# Nanobody design against ferrous iron transport protein A

A lone phenylalanine was the only aromatic residue in this site on ferrous iron transport protein A from Myxococcia. It sat in a loop, on a surface that also took in a helix, several strands and both ends of the chain.

Target sequence: MPSASDSSAPTVALDSLRAGERAVIATVEAEGALAQRLADLGFLPGTPISLLRRAPLGDPISFWLRGCELCLRGREARTVRVLRS

Starting nanobody (VHH): EVQLVESGGGLVQAGGSLRLSCAASGFTVSGSFMTWYRQAPGKEREWVAAINSDGDTFYADSVKGRFTISRDNSKNTVYLQMNSLKPEDTAVYYCNVMLYRGIKVVKNYWGQGTQVTVSS

Modelled complex:
């Protein structure tokens, strides 16, 4: 990994967390309207986030972010890359 | 021009300590999300510690309680204090910064790394 542009930092998708797991947002891969909505909701680099629970069918997923509980669909959550403890 | 320069690596016996430095230029560390990664031979690069613009610190479970990330804004430098070192900590340690426009990464920068070798 010698080149500045050559590697994404190793991260995992937000939707891969288990209930109760905590992580830190590293990057957001979403495009278009989803990217703007995530920015508006405060999905910023270095922001702590935790997965609270999943609906019984696995979707949607609720998260704790910036003092609020938020829901995302699994497809949306997987666009968010995190550092998992 | 963004540059990251790691230093402070070396050979140390198990149980020892080292302090790594990451001197930054071309951006301000105090406003950035900065991360230390490491890579052992034959293994994938893994994150170790991170500090965000608010000064909050985060650690991988394998180093929690032994390593401390910090920064000195006046020197534009991020540090990794590594205590109670184990042979498993042997790796090249890299400093990383992501530069953003909004929530989008526009550039991802790595230093050239500093070798840490922990002998048993």
């Amino acid at each position: 990994m010698p080149s500045a542009s050559d590697s994404s930092a190793p991260t995992v998708a937000l939707d891969s967390l288990r209930a109760g797991e905590r992580a830190v947002i590293a990057t957001v891969e979403a495009e278009g309207a989803l990217a703007q909505r995530l920015a508006d909701l405060g999905f910023l680099p270095g922001t702590p986030i935790s997965l609270l629970r999943r609906a019984p069918l696995g979707d949607p997923i609720s998260f704790w972010l910036r003092g609020c509980e938020l829901c995302l669909r699994g497809r949306e959550a997987r666009t968010v890359r995190v550092l998992r403890s | 021009e963004v540059q990251l320069v790691e230093s402070g690596g070396g050979l140390v016996q198990a149980g020892g300590s080292l302090r790594l430095s990451c001197a930054a230029s071309g951006f301000t560390v105090s406003g950035s999300f900065m991360t230390w990664y490491r890579q052992a031979p034959g293994k994938e690069r893994e994150w170790v510690a991170a500090i965000n613009s608010d000064g909050d610190t985060f650690y991988a479970d394998s180093v929690k309680g032994r390593f401390t990330i910090s920064r000195d804004n006046s020197k534009n430098t991020v540090y990794l204090q590594m205590n109670s070192l184990k042979p498993e900590d042997t790796a090249v340690y890299y400093c990383n910064v992501m530069l953003y426009r909004g929530i989008k990464v526009v550039k991802n920068y790595w230093g050239q790394g500093t070798q840490v070798t922990v002998s048993s």

All structures and binding outcomes here were computed, not measured. Numbering runs sequentially along each chain rather than by an antibody scheme.

In the starting design, the first current lead, CDR1 and CDR2 lay against target V24, G46 and P48. CDR3 followed the target strand from A26 to V28 and reached A39, L44 and P45, while the framework met the target's ends.

## 1. N108F

When N108F was introduced, predicted binding was impaired. In CDR3, asparagine had only grazed the target's N-terminal tail, whereas phenylalanine rested against target S7, A9 and T27. Binder D61 lost its backbone hydrogen bond with target S85, so fitting the ring may have carried a cost elsewhere.

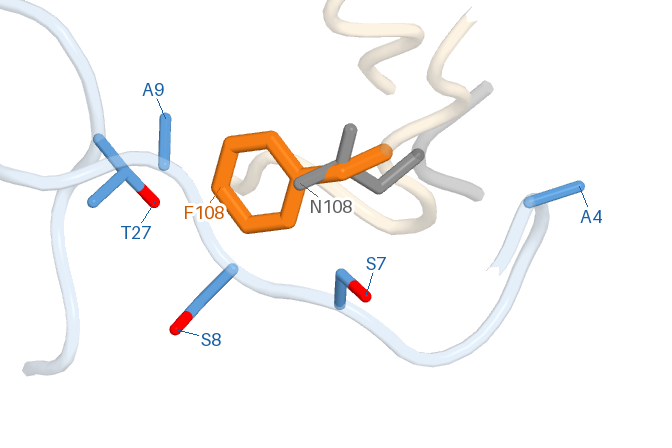
N108F near target S7, A9 and T27, with the old side chain gray, the new one orange and target residues blue. Here and below, any dashes link polar atoms that lie close in one sampled model; the text counts only contacts that most of the models share.

## 2. Y59D

Y59D yielded a binder predicted to grip more firmly than the current lead, and it was carried forward. Tyrosine and aspartate both merely brushed target S85 from this CDR2 position, so the contacts did not explain the gain.

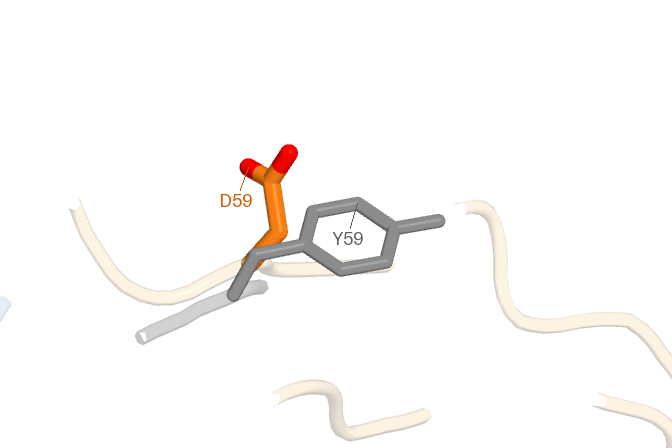
Y59D, with no target residue close enough to draw.

## 3. S53A/V106T

The modelled interface for S53A/V106T was better than the current lead's, and both substitutions were kept. Neither position, in CDR2 and CDR3 respectively, made steady target contact before or after. Elsewhere, binder I103 gained target A35 and F43, and binder F33 traded target A26 for P45. Binder Y37 and Y100 lost hydrogen bonds to the target backbone at P10 and A26. Fuller burial of I103 may have helped, but neither substitution could be credited alone.

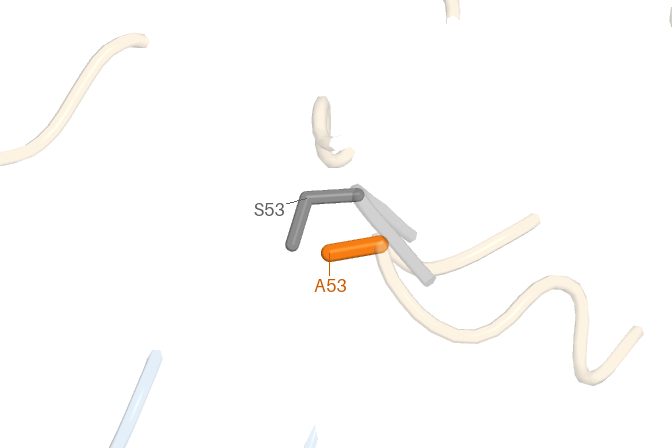
S53A, with no target residue within drawing range.

## 4. N108L

With N108L, the computed verdict was improvement, and this mutant became the current lead. Leucine settled against target S7 and S8, which asparagine had only skimmed. Binder Y94 gained target P2, while binder I103 and V105 formed backbone hydrogen bonds to target V28 and T27, respectively. Given the earlier phenylalanine result, size and shape probably mattered as well as hydrophobicity.

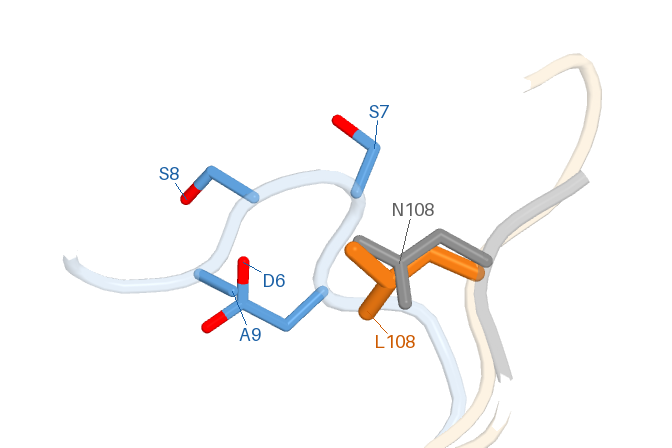
N108L beside target D6, S7, S8 and A9.

## 5. A50V/G102T

A50V/G102T gave a binder expected to hold far less firmly than the current lead. A50 in CDR2 had lightly touched target L83, as G102 in CDR3 had target L44 and P45. The mutant could not be placed reliably. Either β-branched replacement might have crowded its surroundings.

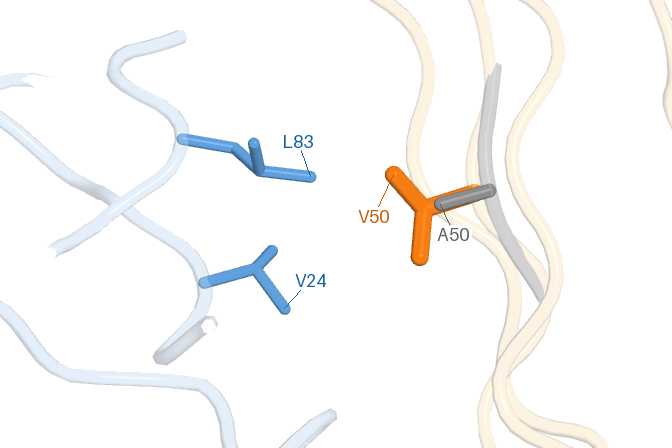
A50V laid onto the earlier design's pose, near target V24 and L83.

## 6. F33L

The predicted interface for F33L was far worse than the current lead's. The CDR1 ring had covered target V24, P45 and G46, but leucine reached only G46. Binder I103 also lost target F43 and its hydrogen bond with V28. Binder Y37 and Y100 regained their earlier hydrogen bonds without rescuing the design, suggesting that the ring's broad coverage mattered more.

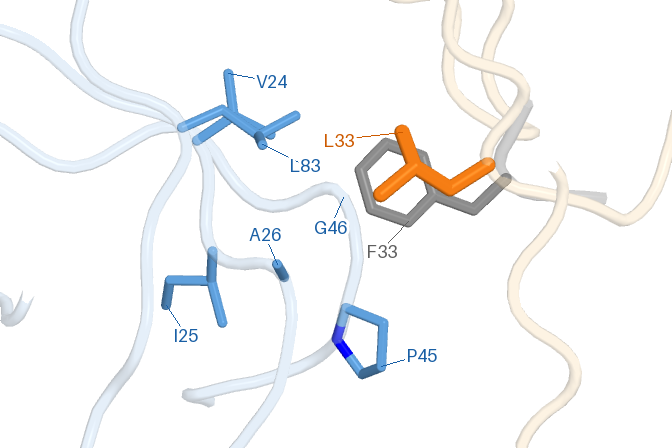
F33L among target V24, A26, P45 and G46.

## 7. F33L/L108N

Introducing F33L/L108N greatly impaired predicted binding. Binder L33 again kept only target G46, while the restored N108 exchanged leucine's packing for a hydrogen bond to the backbone of target S7. Binder Y94 lost target P2, and binder I103 lost target F43. F33L alone had already been very costly, so the reversion's share was unclear.

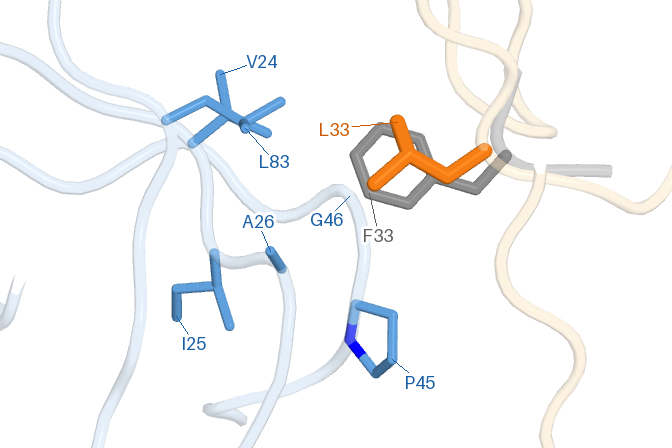
F33L in the double mutant, near target V24, P45 and G46.

## 8. F33S/N52T

F33S/N52T produced a far weaker predicted grip than the current lead's. Alongside binder F33, N52 in CDR2 had lain against target G46 and hydrogen-bonded to its backbone. No dependable binding arrangement emerged for the mutant. Serine presumably could not replace the ring's surface, consistent with F33L, though threonine may also have contributed.

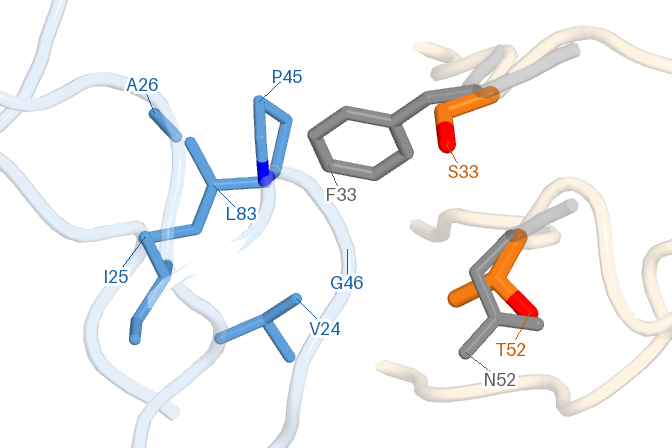
F33S/N52T overlaid on the earlier design's pose, with target V24, P45 and G46.

## 9. Y100N/I103L

For Y100N/I103L, the computed interface fell far below the current lead's. In CDR3, Y100 had leaned on target P45, and I103 had filled a hydrophobic pocket formed by target V28, A35, L38, A39, F43 and L44. The mutant's placement was uncertain. Losing the ring against proline, reshaping the pocket side chain, or both could have been responsible.

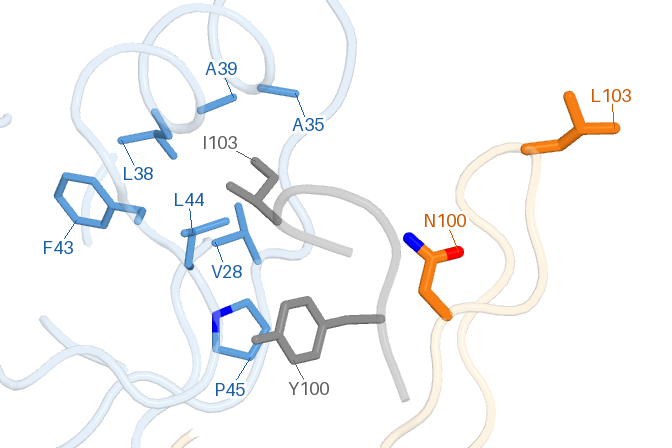
Y100N/I103L laid onto the earlier design's pose, with target V28, A39, F43 and P45.

## 10. Y100I/I103F

With Y100I/I103F, the prediction was severe impairment. The same contacts with target P45 and the pocket were at stake, and again no trustworthy pose was found. Both replacements were hydrophobic, suggesting that nonpolar character alone was insufficient for this pair.

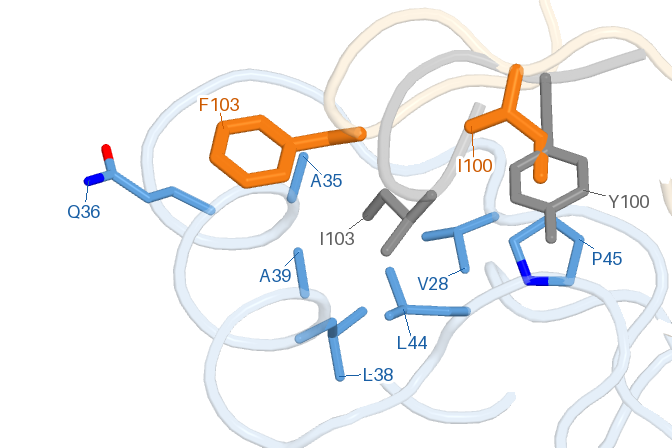
Y100I/I103F near target V28, A35, A39 and P45.

## 11. M98I/G102P

M98I/G102P yielded a binder modelled to grip far less firmly than the current lead. In CDR3, isoleucine kept methionine's contact with target A26 and added T27 and P45, while proline lost glycine's light touch on target L44 and P45. Binder I103 lost both packing and hydrogen bonding with target V28. Branching at 98 or rigidity at 102 may have distorted the loop.

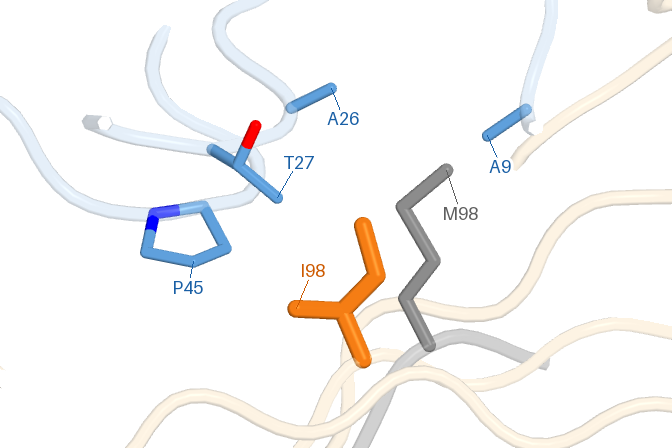
M98I beside target A9, A26, T27 and P45.

## 12. M98L

The predicted interface for M98L was worse than the current lead's. Leucine met target A26 as methionine had, but binder I103 and K104 lost their hydrogen bonds to target V28, and binder Y94 lost target P2. Both branched replacements at 98 accompanied a loss at target V28, so flexible, unbranched methionine may have seated the loop better.

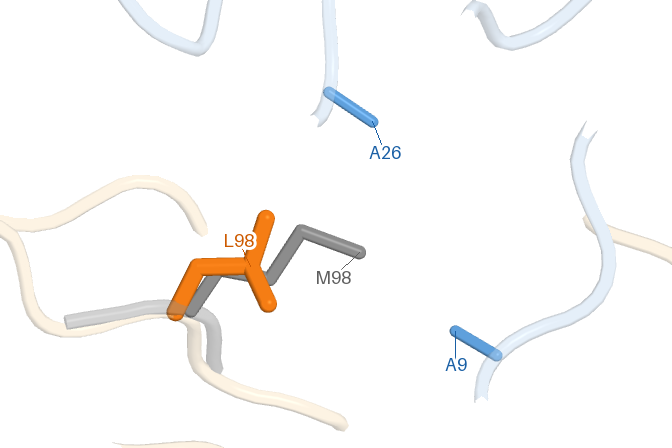
M98L beside target A9 and A26.

## 13. N52F/F58M

When N52F/F58M was introduced, computed binding suffered greatly. These CDR2 positions had supplied the hydrogen bond to target G46 and an aromatic face against target V24 and P48. The mutant had no reliable pose. Phenylalanine's side chain cannot make that bond and methionine lacks a ring, so either change was a plausible cause.

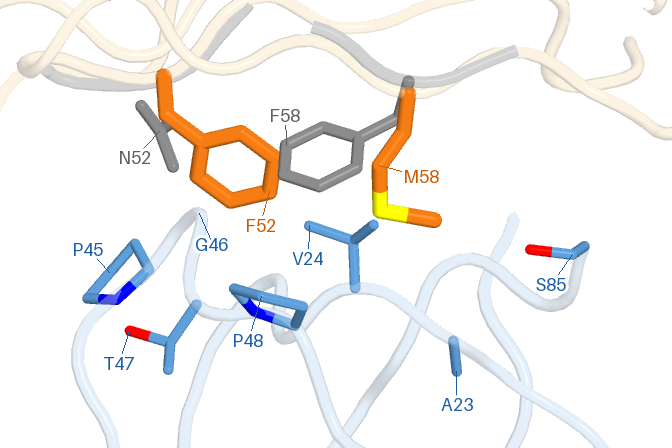
N52F/F58M superimposed on the earlier design's pose, near target V24, G46 and P48.

## 14. D59P/K104V

D59P/K104V gave a far looser predicted hold than the current lead's. Binder D59 had scarcely met target S85, but K104 in CDR3 had formed a salt bridge with target E31 and hydrogen bonds to the backbone of V28 and A30. The new complex could not be modelled with confidence. Valine removed the charge, although proline might also have strained CDR2.

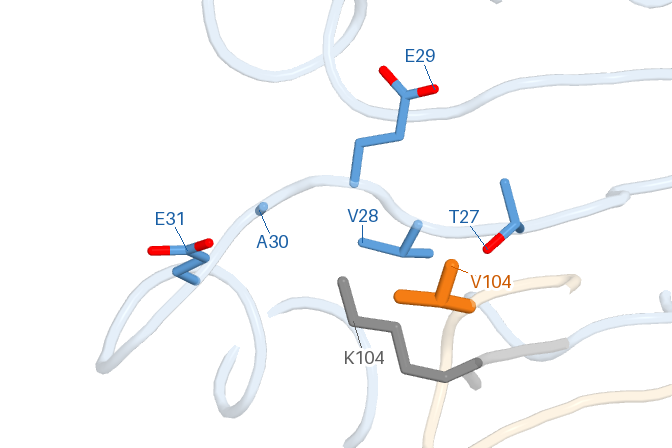
K104V near target V28, A30 and E31.

## 15. G102R/L108F

The modelled interface for G102R/L108F was far poorer than the current lead's. Arginine grazed target Q36 and A39 instead of glycine's L44 and P45, and phenylalanine shifted the tail packing from target S7 and S8 to S8 and A9. Binder Y94, K104 and V105 lost contacts with target P2, V28 and P45, respectively. The two effects could not be separated, though phenylalanine at 108 had been unfavorable before.

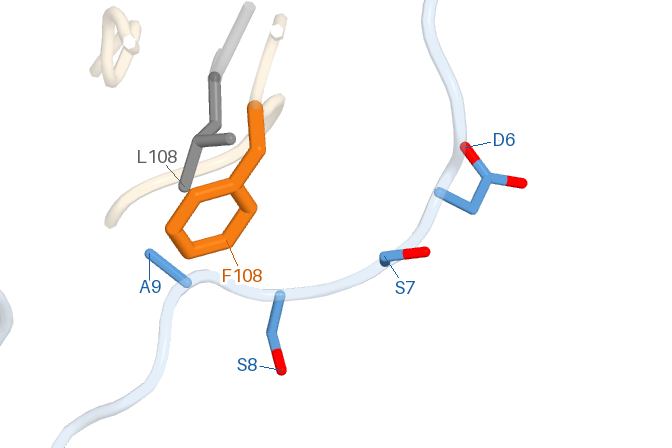
L108F beside target D6, S7, S8 and A9.

## 16. L99Q

With L99Q, predicted binding was greatly impaired. Neither side chain at this CDR3 position steadily touched the target. However, binder I103 lost target A35 and F43 while gaining P45, binder F33 moved from target P45 to A26, and binder Y100 regained its hydrogen bond to target A26. Leucine may therefore have helped indirectly, by supporting the loop's shape.

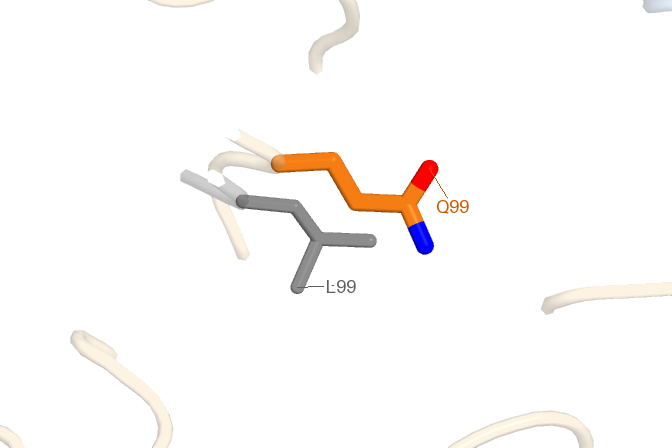
L99Q, with no target residue near enough to show.

## 17. I103F

I103F yielded a binder expected to grip far less firmly than the current lead. Within the target pocket, phenylalanine retained only A35 and A39, and binder residues 103 and 104 both lost hydrogen bonds to target V28. The ring was probably too bulky to sit where isoleucine had. The bond from binder Y100 to target A26 returned, again without rescue.

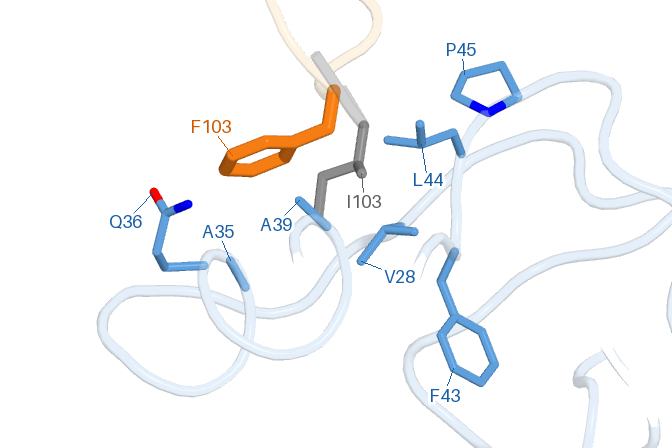
I103F among target V28, A35, A39, F43 and L44.

## 18. V105I/L108N

For V105I/L108N, the predicted interface was far worse than the current lead's. In CDR3, isoleucine still lay against target T27 but lacked valine's backbone hydrogen bond there and its contact with P45. Asparagine only brushed target S7, while binder Y94 lost target P2 and binder W110 lost its hydrogen bond to target S8. The reversion probably contributed, given N108L's earlier gain, but V105I was not tested alone.

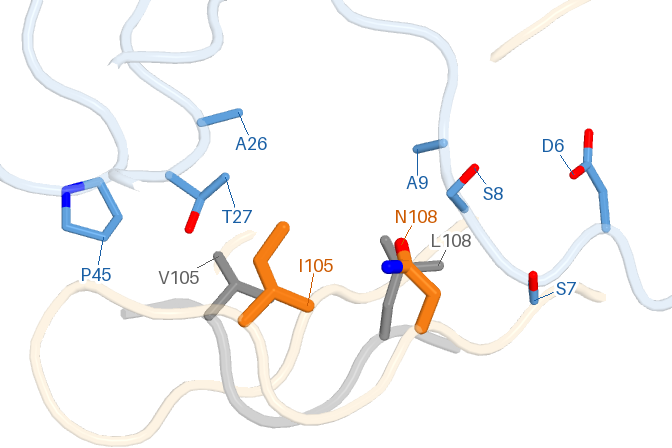
V105I/L108N with target S7, S8, T27 and P45.

## What the predictions favored

The best design was mutant 4, carrying S53A/Y59D/V106T/N108L. It was predicted to bind far better than the start, with a confidently modelled interface.

Final sequence: EVQLVESGGGLVQAGGSLRLSCAASGFTVSGSFMTWYRQAPGKEREWVAAINADGDTFDADSVKGRFTISRDNSKNTVYLQMNSLKPEDTAVYYCNVMLYRGIKVTKLYWGQGTQVTVSS

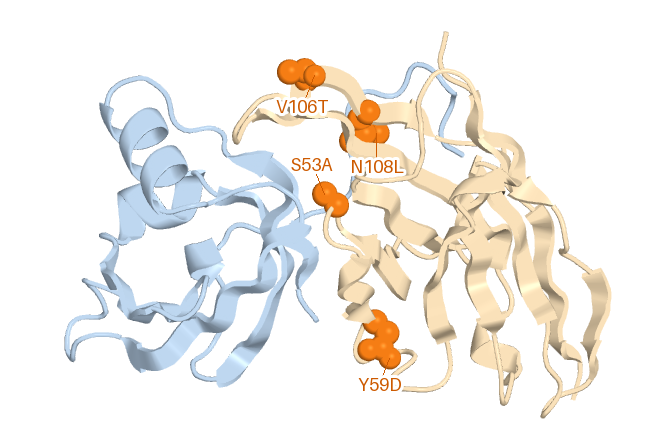
The final complex, with the target pale blue, the binder pale orange and side chains that differ from the start as orange spheres.

The predictions favored a CDR3 that placed isoleucine at 103 in the pocket beside target F43 and hydrogen-bonded along target T27 and V28. Flexible M98 and nonpolar L99 appeared to support that arrangement. Aromatic F33 was preferred over target V24, P45 and G46, and leucine at 108 suited the tail better than asparagine or phenylalanine. Binder D59 and the A53/T106 pair helped with little or no direct contact.

Evidence for keeping small A50 and G102, polar N52, aromatic F58 and Y100, positive K104 and compact V105 in the binder came only from paired substitutions. Framework Y37, W47, D61, Y94 and W110 held the target's ends but were never varied.

The predictions argued against shrinking the ring at 33, adding one at 103 or 108, branching at 98 or placing glutamine at 99. They favored keeping the pocket filled and target V28 hydrogen-bonded over gaining contacts elsewhere.